# Mutating an antibody Fv against an archaeal RNase P protein

The target was ribonuclease P protein component 1 from a Candidatus Diapherotrites archaeon: MLKTEHYCITPENILAHELIGLEARVSNSSDVSREGLKGKVIDETKNTLVIESKGIEKIVPKNEAEFEFKLGKENVKVDGKKILYKPEQRVKVLWRKKNE

The starting binder was this antibody Fv: VH: QVQLQQSGDDLVKPGASVKLSCKASGYTIIFFPIDWIKQRPGQGLEWIGRIATWRGKAYYNEIFKGKATLTVDISSSTAYIQLSSLSSEDSAVYFCARIGDKHEELAYWGQGTSVTVSS VL: DIQMTQSPASLSASVGETVTITCRTSGDISNELAWYQQKQGKSPQLLVYNANNLADGVPSRFSGSGSVTQYTLKISSLQPEDFGNYYCQHYYELPLTFGGGTKVEIK

A model of the two together, with the target as the first chain:
């Protein structure tokens, strides 16, 4: 959702942006061992995010998890099933939608 | 089964360098870091550092910076430690280890490689 | 860095006795603590993780307890095979640090 006078962070806005470098937390997961996992996104594939903390790199399947990304002062929850794209393809799809 | 197979023992001269290997099998190496631990004869355990294998980024105990260099070759599933400017204080057994599947304890250990620095 | 103070440095006990090894930490480690056994000439072997979880295949006479900054490994009914060195280790943050070790001698 975009507001006419203020940029409002939404799942679709975050989907148009590169996720690498963002602080993330797994806020819900079908694999309970991944809940509360937090760190920095260091890589992304079509089906996974790679999150790092303390030199431990966790490969988290997108379709199993909800992520909470820190965007400046705000946190944005994203259902991982909504980002099952290769990064470059995801950005293209949302850029086109945004400029229609 | 997860196994960490370390290279054979070395006898080296002071001032030289040595490179030790740790070959991982039973899992895909990029999914877990490899830790390195030093134990001098009759002494306790010292953590040297961790190599994050997805990016190949190393994290060091401050006291080993400049002494140890950690690397990984993903294609051979092998982690390495290089020890430079060897002295008698570097004579030790060096272990590689991997964290457990679900938690961060050091669950899997290599058999250790003994490095002896001759006088 | 988190310092690990392990005590005692050594102990002697008879088969069948119960012994306790203590590990104190310089800061709260949120139960992210492991205990290892190392027999002479061998690699360390995990006994306990997350302060109080027994690793697979470890006899039930071993138990871990504690919280915050004080942790304990208890060995009930010592057996001859329990002779060796014991180490605590935290994994709360980097650098990882080990306790100084406890040598357990069976007498």
């Amino acid at each position: 959702m975009l507001k006419t006078e203020h940029y409002c962070i939404t799942p679709e806005n975050i989907l148009a942006h590169e996720l690498i470098g963002l602080e993330a937390r797994v806020s819900n997961s079908s694999d309970v061992s991944r809940e509360g996992l937090k760190g920095k996104v260091i890589d992304e594939t079509k089906n996974t995010l790679v999150i790092e903390s303390k030199g431990i790199e966790k490969i988290v399947p997108k379709n199993e998890a909800e992520f909470e990304f820190k965007l400046g002062k705000e946190n944005v929850k994203v259902d991982g099933k909504k980002i099952l794209y290769k990064p470059e393809q995801r950005v293209k799809v949302l850029w086109r939608k945004k400029n229609e | 089964q997860v196994q960490l197979q370390q290279s054979g023992d070395d006898l080296v001269k002071p001032g030289a360098s040595v490179k030790l290997s740790c070959k991982a099998s039973g899992y895909t190496i990029i999914f877990f870091p490899i830790d390195w631990i030093k134990q001098r004869p009759g002494q306790g355990l010292e953590w040297i550092g961790r190599i994050a294998t997805w990016r190949g980024k190393a994290y060091y105990n401050e006291i080993f910076k400049g002494k140890a260099t950690l690397t990984v070759d993903i294609s051979s599933s092998t982690a390495y430690i290089q020890l430079s400017s060897l002295s008698s204080e570097d004579s030790a057994v060096y272990f590689c280890a991997r964290i457990g599947d679900k938690h961060e304890e050091l669950a899997y250990w290599g058999q250790g490689t003994s490095v002896t620095v001759s006088s | 860095d988190i310092q690990m103070t392990q005590s005692p440095a050594s102990l002697s006990a008879s088969v069948g006795e119960t012994v306790t090894i203590t590990c104190r930490t310089s800061g709260d480690i949120s139960n992210e603590l492991a205990w290892y056994q190392q027999k002479q000439g061998k690699s360390p072997q995990l006994l306990v993780y997350n302060a109080n979880n027994l690793a697979d295949g470890v006899p039930s006479r071993f138990s871990g307890s504690g919280s915050v900054t004080q942790y304990t490994l208890k060995i009930s009914s010592l057996q001859p095979e329990d002779f060796g060195n014991y180490y605590c280790q935290h994994y709360y943050e980097l650098p990882l640090t080990f306790g100084g070790g406890t040598k357990v001698e069976i007498k």

The site centered on the target's Lys54–Gly55 loop and the strand residues around it: Ile42, Asp43, Val50, Glu52 and Ile56 through Ile59. The antibody's heavy chain (HC) lay along the strands, while both it and the light chain (LC) met Lys54. Antibody residues carry an HC or LC label and are numbered sequentially along each chain; unlabeled residues are the target's.

All structures and outcomes here came from a prediction model, and real binding may differ. Each variant was built on, and compared with, the best design so far, called the incumbent.

## Around the Lys54–Gly55 loop

The first variant changed HC Arg50 to Thr and HC Ala52 to Asn, and it came out far behind in the prediction. In the incumbent, HC Arg50 hydrogen-bonded to the Lys54 backbone and lay against Gly55 and Ile56, while HC Ala52 fitted against Gly55 and Glu57. The model could not place the variant reliably. Thr may have been too short or Asn too bulky, but the two effects could not be separated.

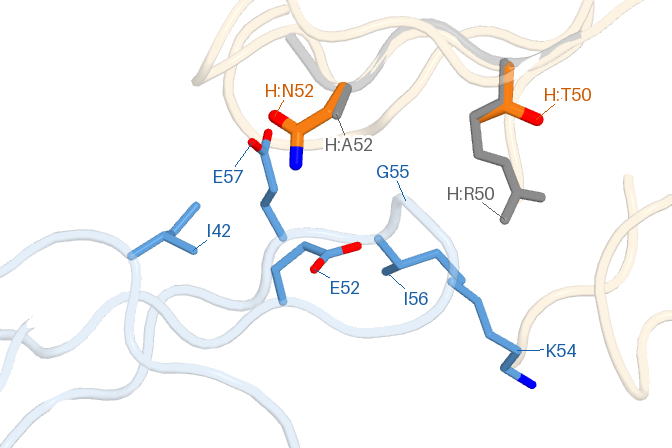
HC Arg50 to Thr and HC Ala52 to Asn, overlaid on the incumbent's pose near Lys54, Gly55, Ile56 and Glu57, with old side chains gray, new ones orange and target residues blue. These views use one predicted model apiece and draw its polar contacts as dashes; the discussion ignores those that don't recur across predictions.

With LC Glu93 to Tyr and LC Leu94 to Asp, predicted affinity fell sharply. LC Glu93 had only grazed Lys54, whereas LC Leu94 had packed against it. No dependable pose emerged, and the loss of the closer contact was the likelier cause.

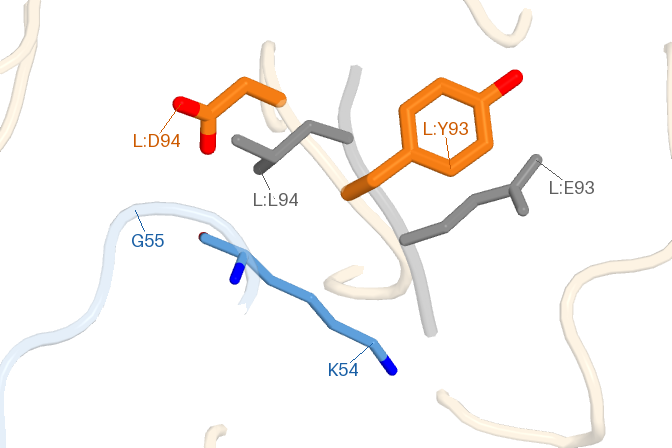
LC Glu93 to Tyr and LC Leu94 to Asp beside Lys54 and Gly55.

Pairing HC Ile99 to Ala with LC Tyr91 to Glu gave a variant that underperformed badly in silico. HC Ile99 had made a hydrophobic contact with Ile56, which Ala would struggle to reach. LC Tyr91 had hydrogen-bonded to Lys54 through the backbone, though its ring may also have supported the antibody's own loops. With the binding mode uncertain, either mutation could have been responsible.

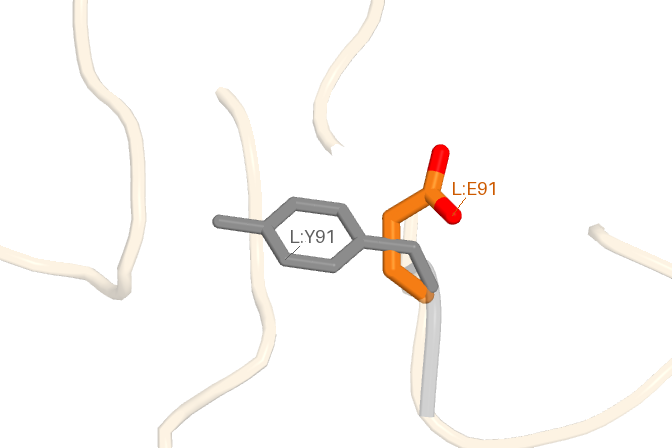
LC Tyr91 to Glu overlaid on the incumbent's pose, with no target residue near enough to draw.

HC Ile99 to Tyr, on its own, was far inferior by the score. The contact with Ile56 gave way to an unresolved pose. A long aromatic side chain with a polar tip probably could not fit the space that compact, branched Ile had filled.

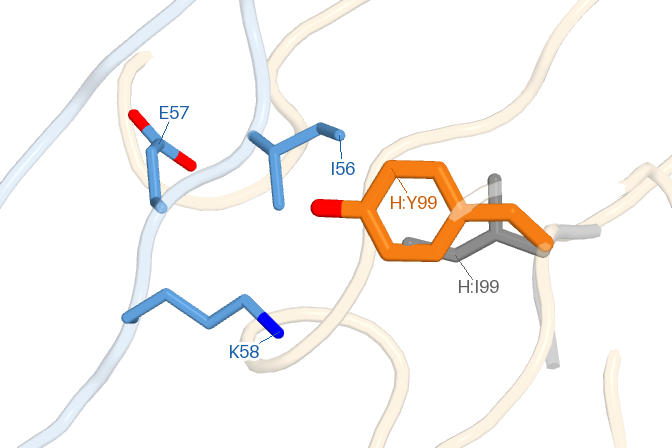
HC Ile99 to Tyr overlaid on the incumbent's pose near Ile56, Glu57 and Lys58.

Predicted affinity was much lower for LC Leu94 to Asp alone. The model again found no trustworthy arrangement, so this mutation was enough to cause a large loss without any change at LC Glu93. An acid beside a lysine can look attractive, but lysine also has a long hydrocarbon stem, and Leu may have been covering it.

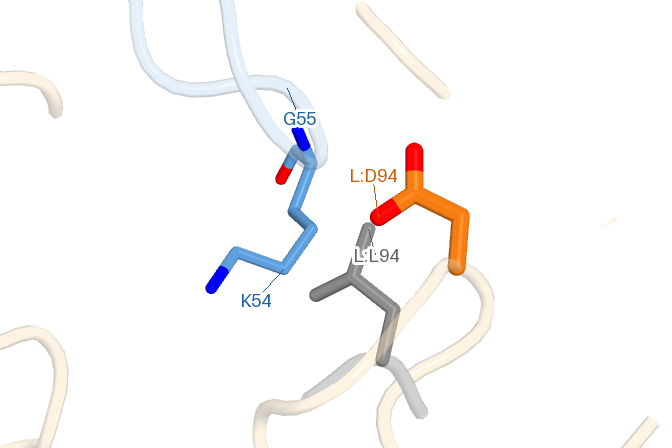
LC Leu94 to Asp beside Lys54 and Gly55.

## CDR-H1 and the contacts near Lys54

HC Phe31 to Leu together with LC Asn31 to Asp came out about level in the prediction. HC Phe31 had rested on Ile59, while Leu only brushed Ile59 and Glu57. LC position 31 had no consistent target contact with either side chain. The looser packing seemed to cost little, but nothing was gained, and the starting design remained the incumbent.

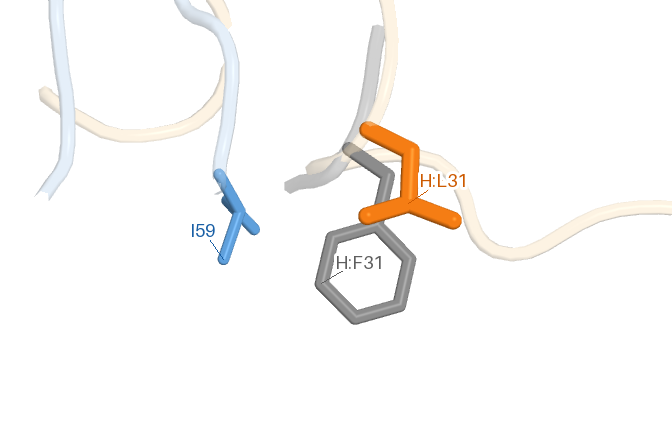
HC Phe31 to Leu next to Ile59.

When HC Arg50 went to Phe, predicted affinity dropped steeply. The variant had no credible pose. Phe offered plenty of surface for Gly55 and Ile56, but its ring could not donate Arg's hydrogen bond to the Lys54 backbone. Bulk alone was apparently no substitute for a flexible side chain with a polar end.

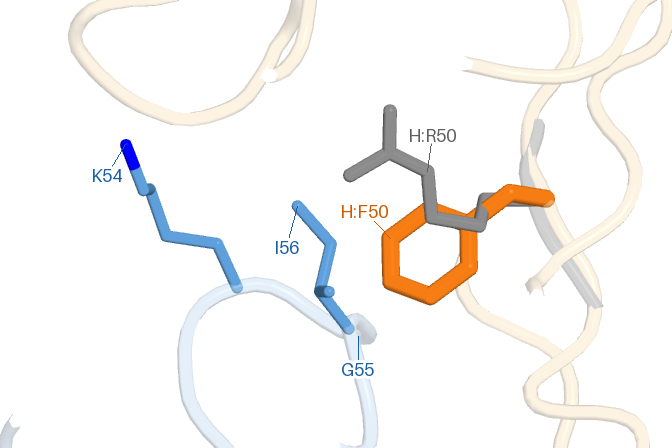
HC Arg50 to Phe overlaid on the incumbent's pose near Lys54, Gly55 and Ile56.

HC Ile30 to Val left predicted affinity essentially unchanged and was not kept. Ile had just skimmed Ile59, and the shorter Val made no lasting contact, as might be expected at the fringe of an interface.

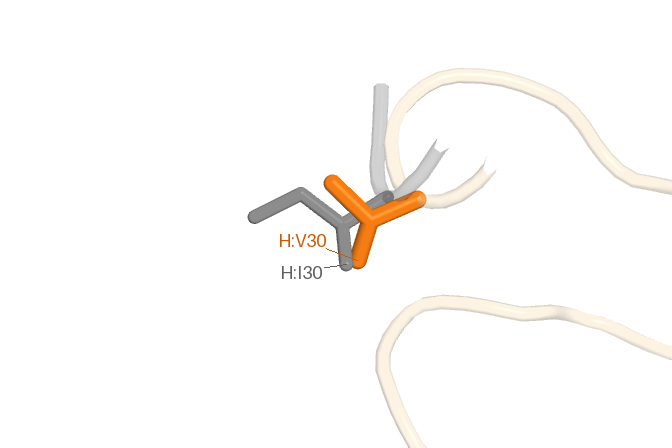
HC Ile30 to Val, with no target residue close enough to appear.

The variant with HC Glu104 to Tyr underperformed in silico. Glu had formed a salt bridge with Lys54 and leaned on Ile56, and with Tyr the pose became uncertain. Removing a negative charge from beside the lysine was a plausible cause, as was the added bulk.

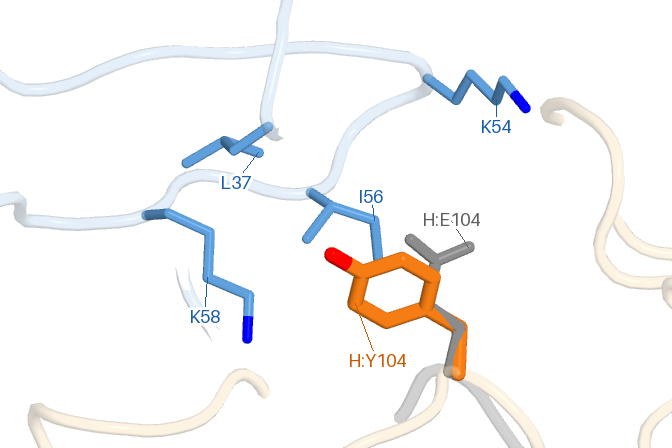
HC Glu104 to Tyr among Leu37, Lys54, Ile56 and Lys58.

LC Leu94 to Gly came out well behind in the prediction, by a large margin. Gly left no side chain to lie against Lys54, and the complex could not be modelled with confidence. Since both Asp and Gly had fared poorly here, the shared problem was probably the loss of Leu's nonpolar surface.

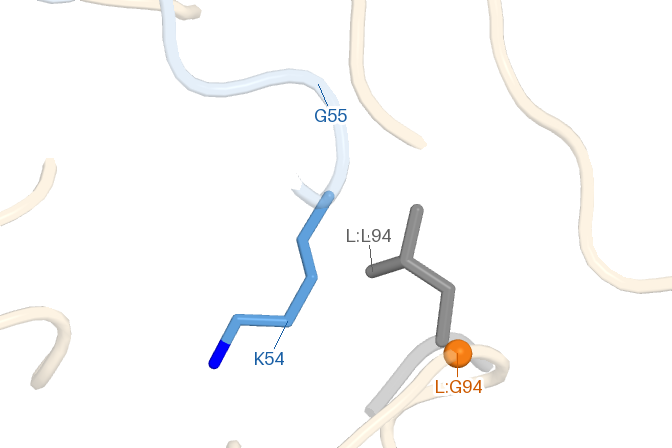
LC Leu94 to Gly overlaid on the incumbent's pose beside Lys54 and Gly55.

## CDR-H2 and the target's strands

HC Arg55 to Ser combined with HC Gly100 to Ala outperformed the incumbent in silico. HC Arg55 had packed on Ile42 and formed a salt bridge with Glu57. Ser gave up both, but kept the backbone hydrogen bond to Glu57 and added a hydrogen bond of its own to that residue. HC Ala52 also lost its contact with Gly55, and HC position 100 had no persistent target contact before or after.

A short hydroxyl side chain may have held Glu57 with less loss of freedom than Arg, or Ala may have stiffened CDR-H3. Neither mutation was tested alone, and both passed into the new incumbent.

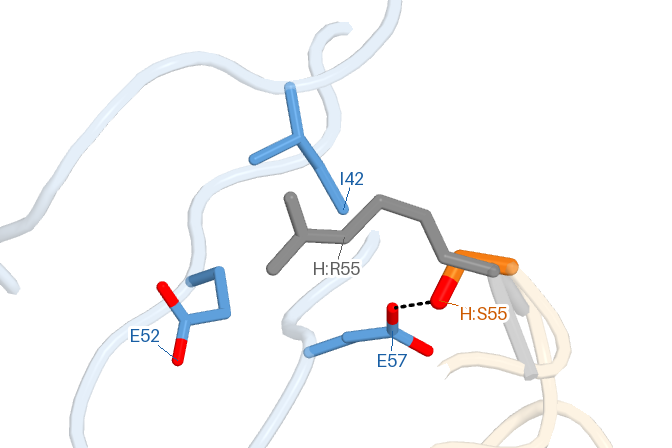
HC Arg55 to Ser near Ile42, Glu52 and Glu57.

Next came HC Ser55 to His with LC Leu94 to Tyr, for which predicted affinity was far lower. Rings replaced both the Ser that bonded to Glu57 and the Leu that lay against Lys54, and the model settled on no reliable pose. LC position 94 had already proved sensitive, so the loss could not be pinned on His.

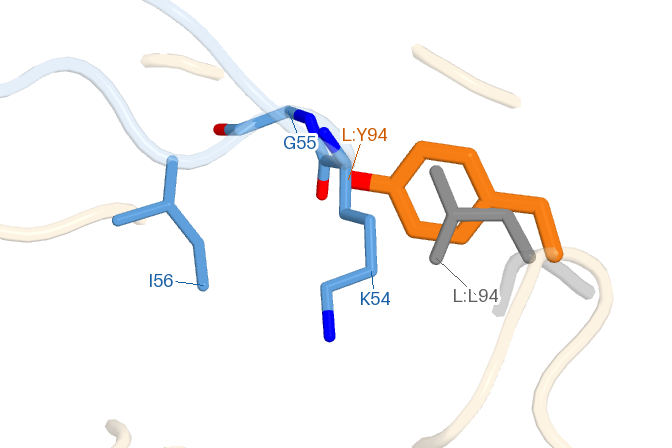
LC Leu94 to Tyr overlaid on the incumbent's pose near Lys54, Gly55 and Ile56.

HC Tyr59 to Asn was inferior by the score. Tyr had hydrogen-bonded to Glu52 and packed on Gly55, whose lack of a side chain lets a ring approach the backbone closely. Asn lost the bond and kept only a faint touch on Gly55. Although polar, it appeared to lack both the reach and the broad face of Tyr.

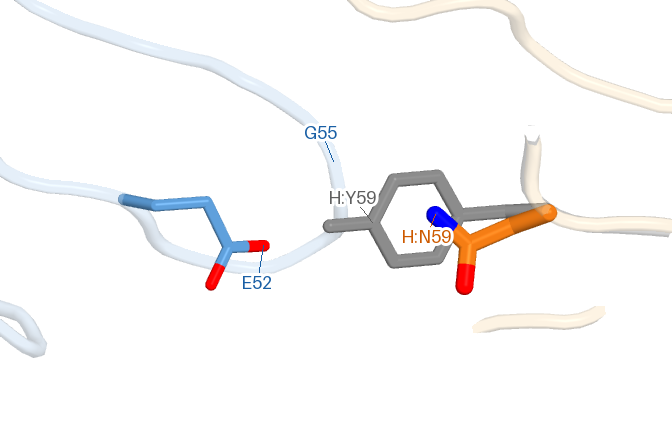
HC Tyr59 to Asn near Glu52 and Gly55.

With HC Trp54 to Tyr, predicted affinity rose. Tyr preserved everything Trp had done: the hydrogen bond to Asp43, the packing against Asp43, Val50, Glu57 and Ile59, and the backbone hydrogen bond to Glu57. HC Ala52 also regained its contact with Gly55. The nearly identical contacts did not clearly explain the gain, though the smaller ring may have let CDR-H2 sit closer. This variant became the incumbent.

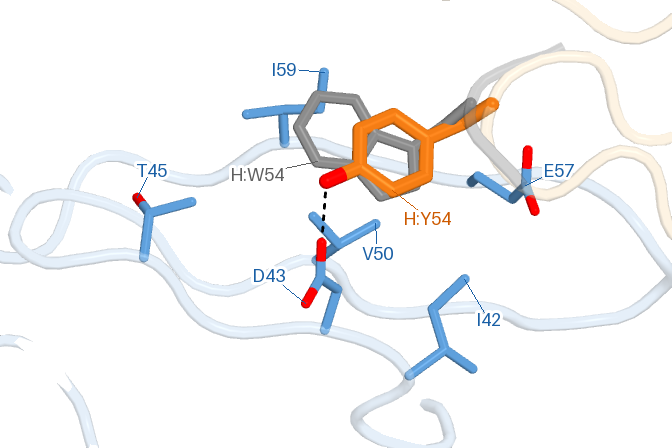
HC Trp54 to Tyr among Ile42, Asp43, Val50, Glu57 and Ile59.

HC Tyr59 to Gln plus HC Glu104 to Asp came out behind in the prediction. Asp retained the salt bridge with Lys54 and the contact with Ile56. Gln, however, lost Tyr's hydrogen bond and packing, merely grazing Glu52, Lys54 and Gly55. Elsewhere, HC Arg50 picked up packing on Ile56, but HC Ala52 lost Gly55 and HC Thr53 lost its backbone hydrogen bond to Glu57. The resemblance to the Asn variant pointed to HC position 59, without clearing the shorter acid.

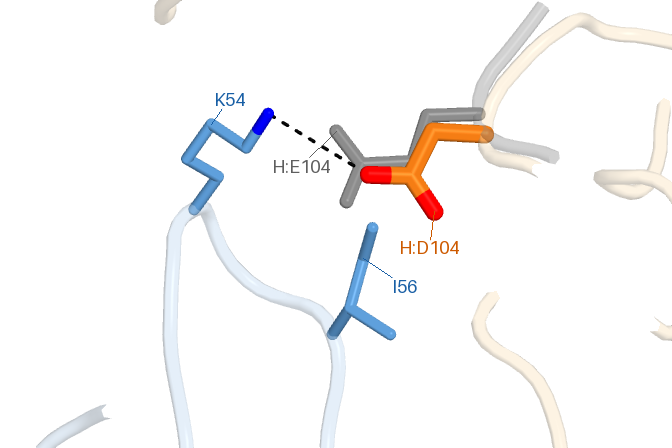
HC Glu104 to Asp beside Lys54 and Ile56.

For HC Ser55 to Tyr, predicted affinity fell. Tyr kept the backbone hydrogen bond to Glu57, packed on Ile42 and Asp43, and hydrogen-bonded to Asp43 and the Ile42 backbone. In exchange, Ser's own bond to Glu57 disappeared and HC Tyr54 stopped packing on Asp43. The new ring may have competed with its neighbor, so that the added contacts were worth less than those they displaced.

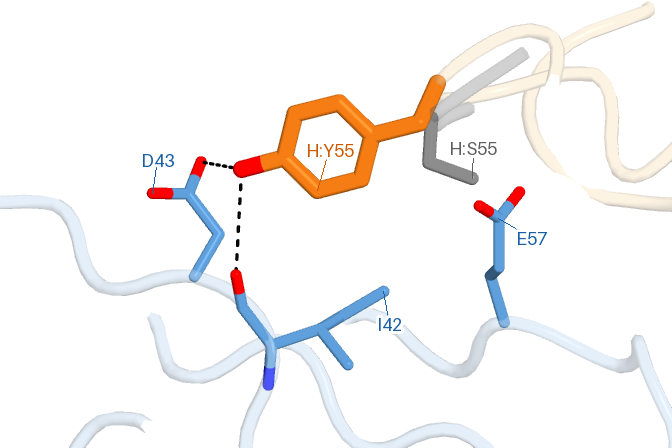
HC Ser55 to Tyr near Ile42, Asp43 and Glu57.

HC Arg50 to Asp with HC Ser55 to Lys was greatly inferior by the score. The incumbent had used these positions to hold the Lys54 backbone, Gly55 and Glu57, and the variant yielded no convincing pose. Like Thr and Phe before it, Asp could not reproduce Arg's long hydrogen-bond donor, although Lys may have contributed to the loss.

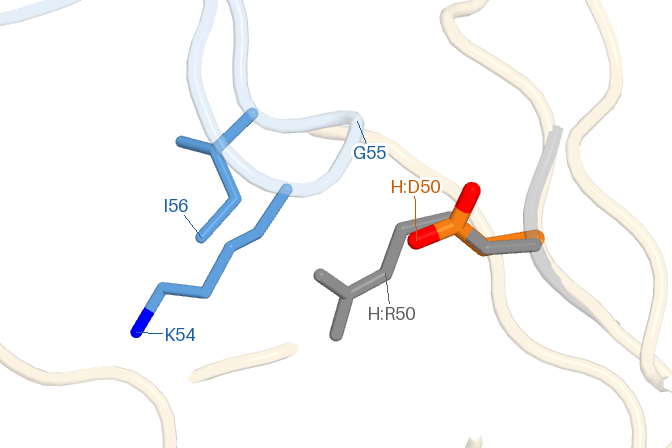
HC Arg50 to Asp overlaid on the incumbent's pose near Lys54, Gly55 and Ile56.

## What this target wants

The best design carried HC Trp54 to Tyr, HC Arg55 to Ser and HC Gly100 to Ala. It came out far ahead of the start in the prediction, with moderate confidence in its modelled interface.

Its sequence was: VH: QVQLQQSGDDLVKPGASVKLSCKASGYTIIFFPIDWIKQRPGQGLEWIGRIATYSGKAYYNEIFKGKATLTVDISSSTAYIQLSSLSSEDSAVYFCARIADKHEELAYWGQGTSVTVSS VL: DIQMTQSPASLSASVGETVTITCRTSGDISNELAWYQQKQGKSPQLLVYNANNLADGVPSRFSGSGSVTQYTLKISSLQPEDFGNYYCQHYYELPLTFGGGTKVEIK

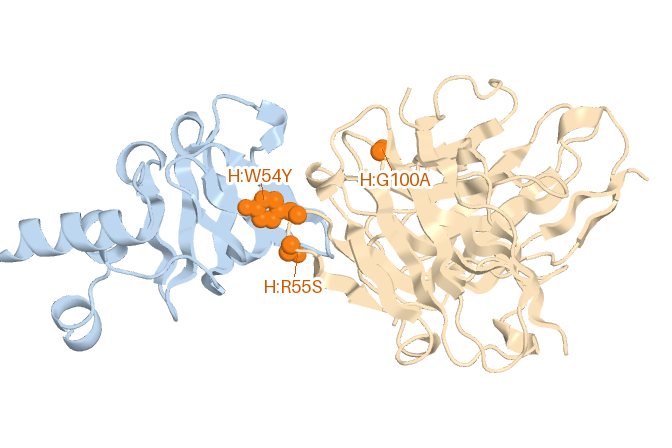
The final complex, with the target pale blue, the binder pale orange and the side chains that differ from the start as orange spheres.

Around Lys54, the predictions favored a mix of charge, hydrogen bonding and nonpolar cover. HC Glu104 and LC Glu32 supplied salt bridges, LC Tyr91 and LC Tyr92 made backbone hydrogen bonds, HC Arg50 bonded to the lysine's backbone, and LC Leu94 packed against it. Ile56 was met by HC Pro33 and HC Ile99, where a compact aliphatic side chain did much better than Tyr.

Along the strands, the model preferred Tyr at HC position 54, for a ring against Val50 and Ile59 and a donor for Asp43. It also favored Tyr at HC position 59, spanning Gly55 and Glu52. The small, polar HC Ser55 suited Glu57, which the CDR-H2 backbone also held, though Ser's gain over Arg was inseparable from HC Ala100. HC positions 30 and 31 tolerated modest trimming.

The predictions argued against replacing HC Arg50 or LC Leu94, swapping HC Tyr59 for an amide, or putting Tyr at HC position 55, 99 or 104. They favored keeping the enclosure around Lys54 intact and fitting CDR-H2 to the strands with side chains of modest size at HC positions 52 and 55.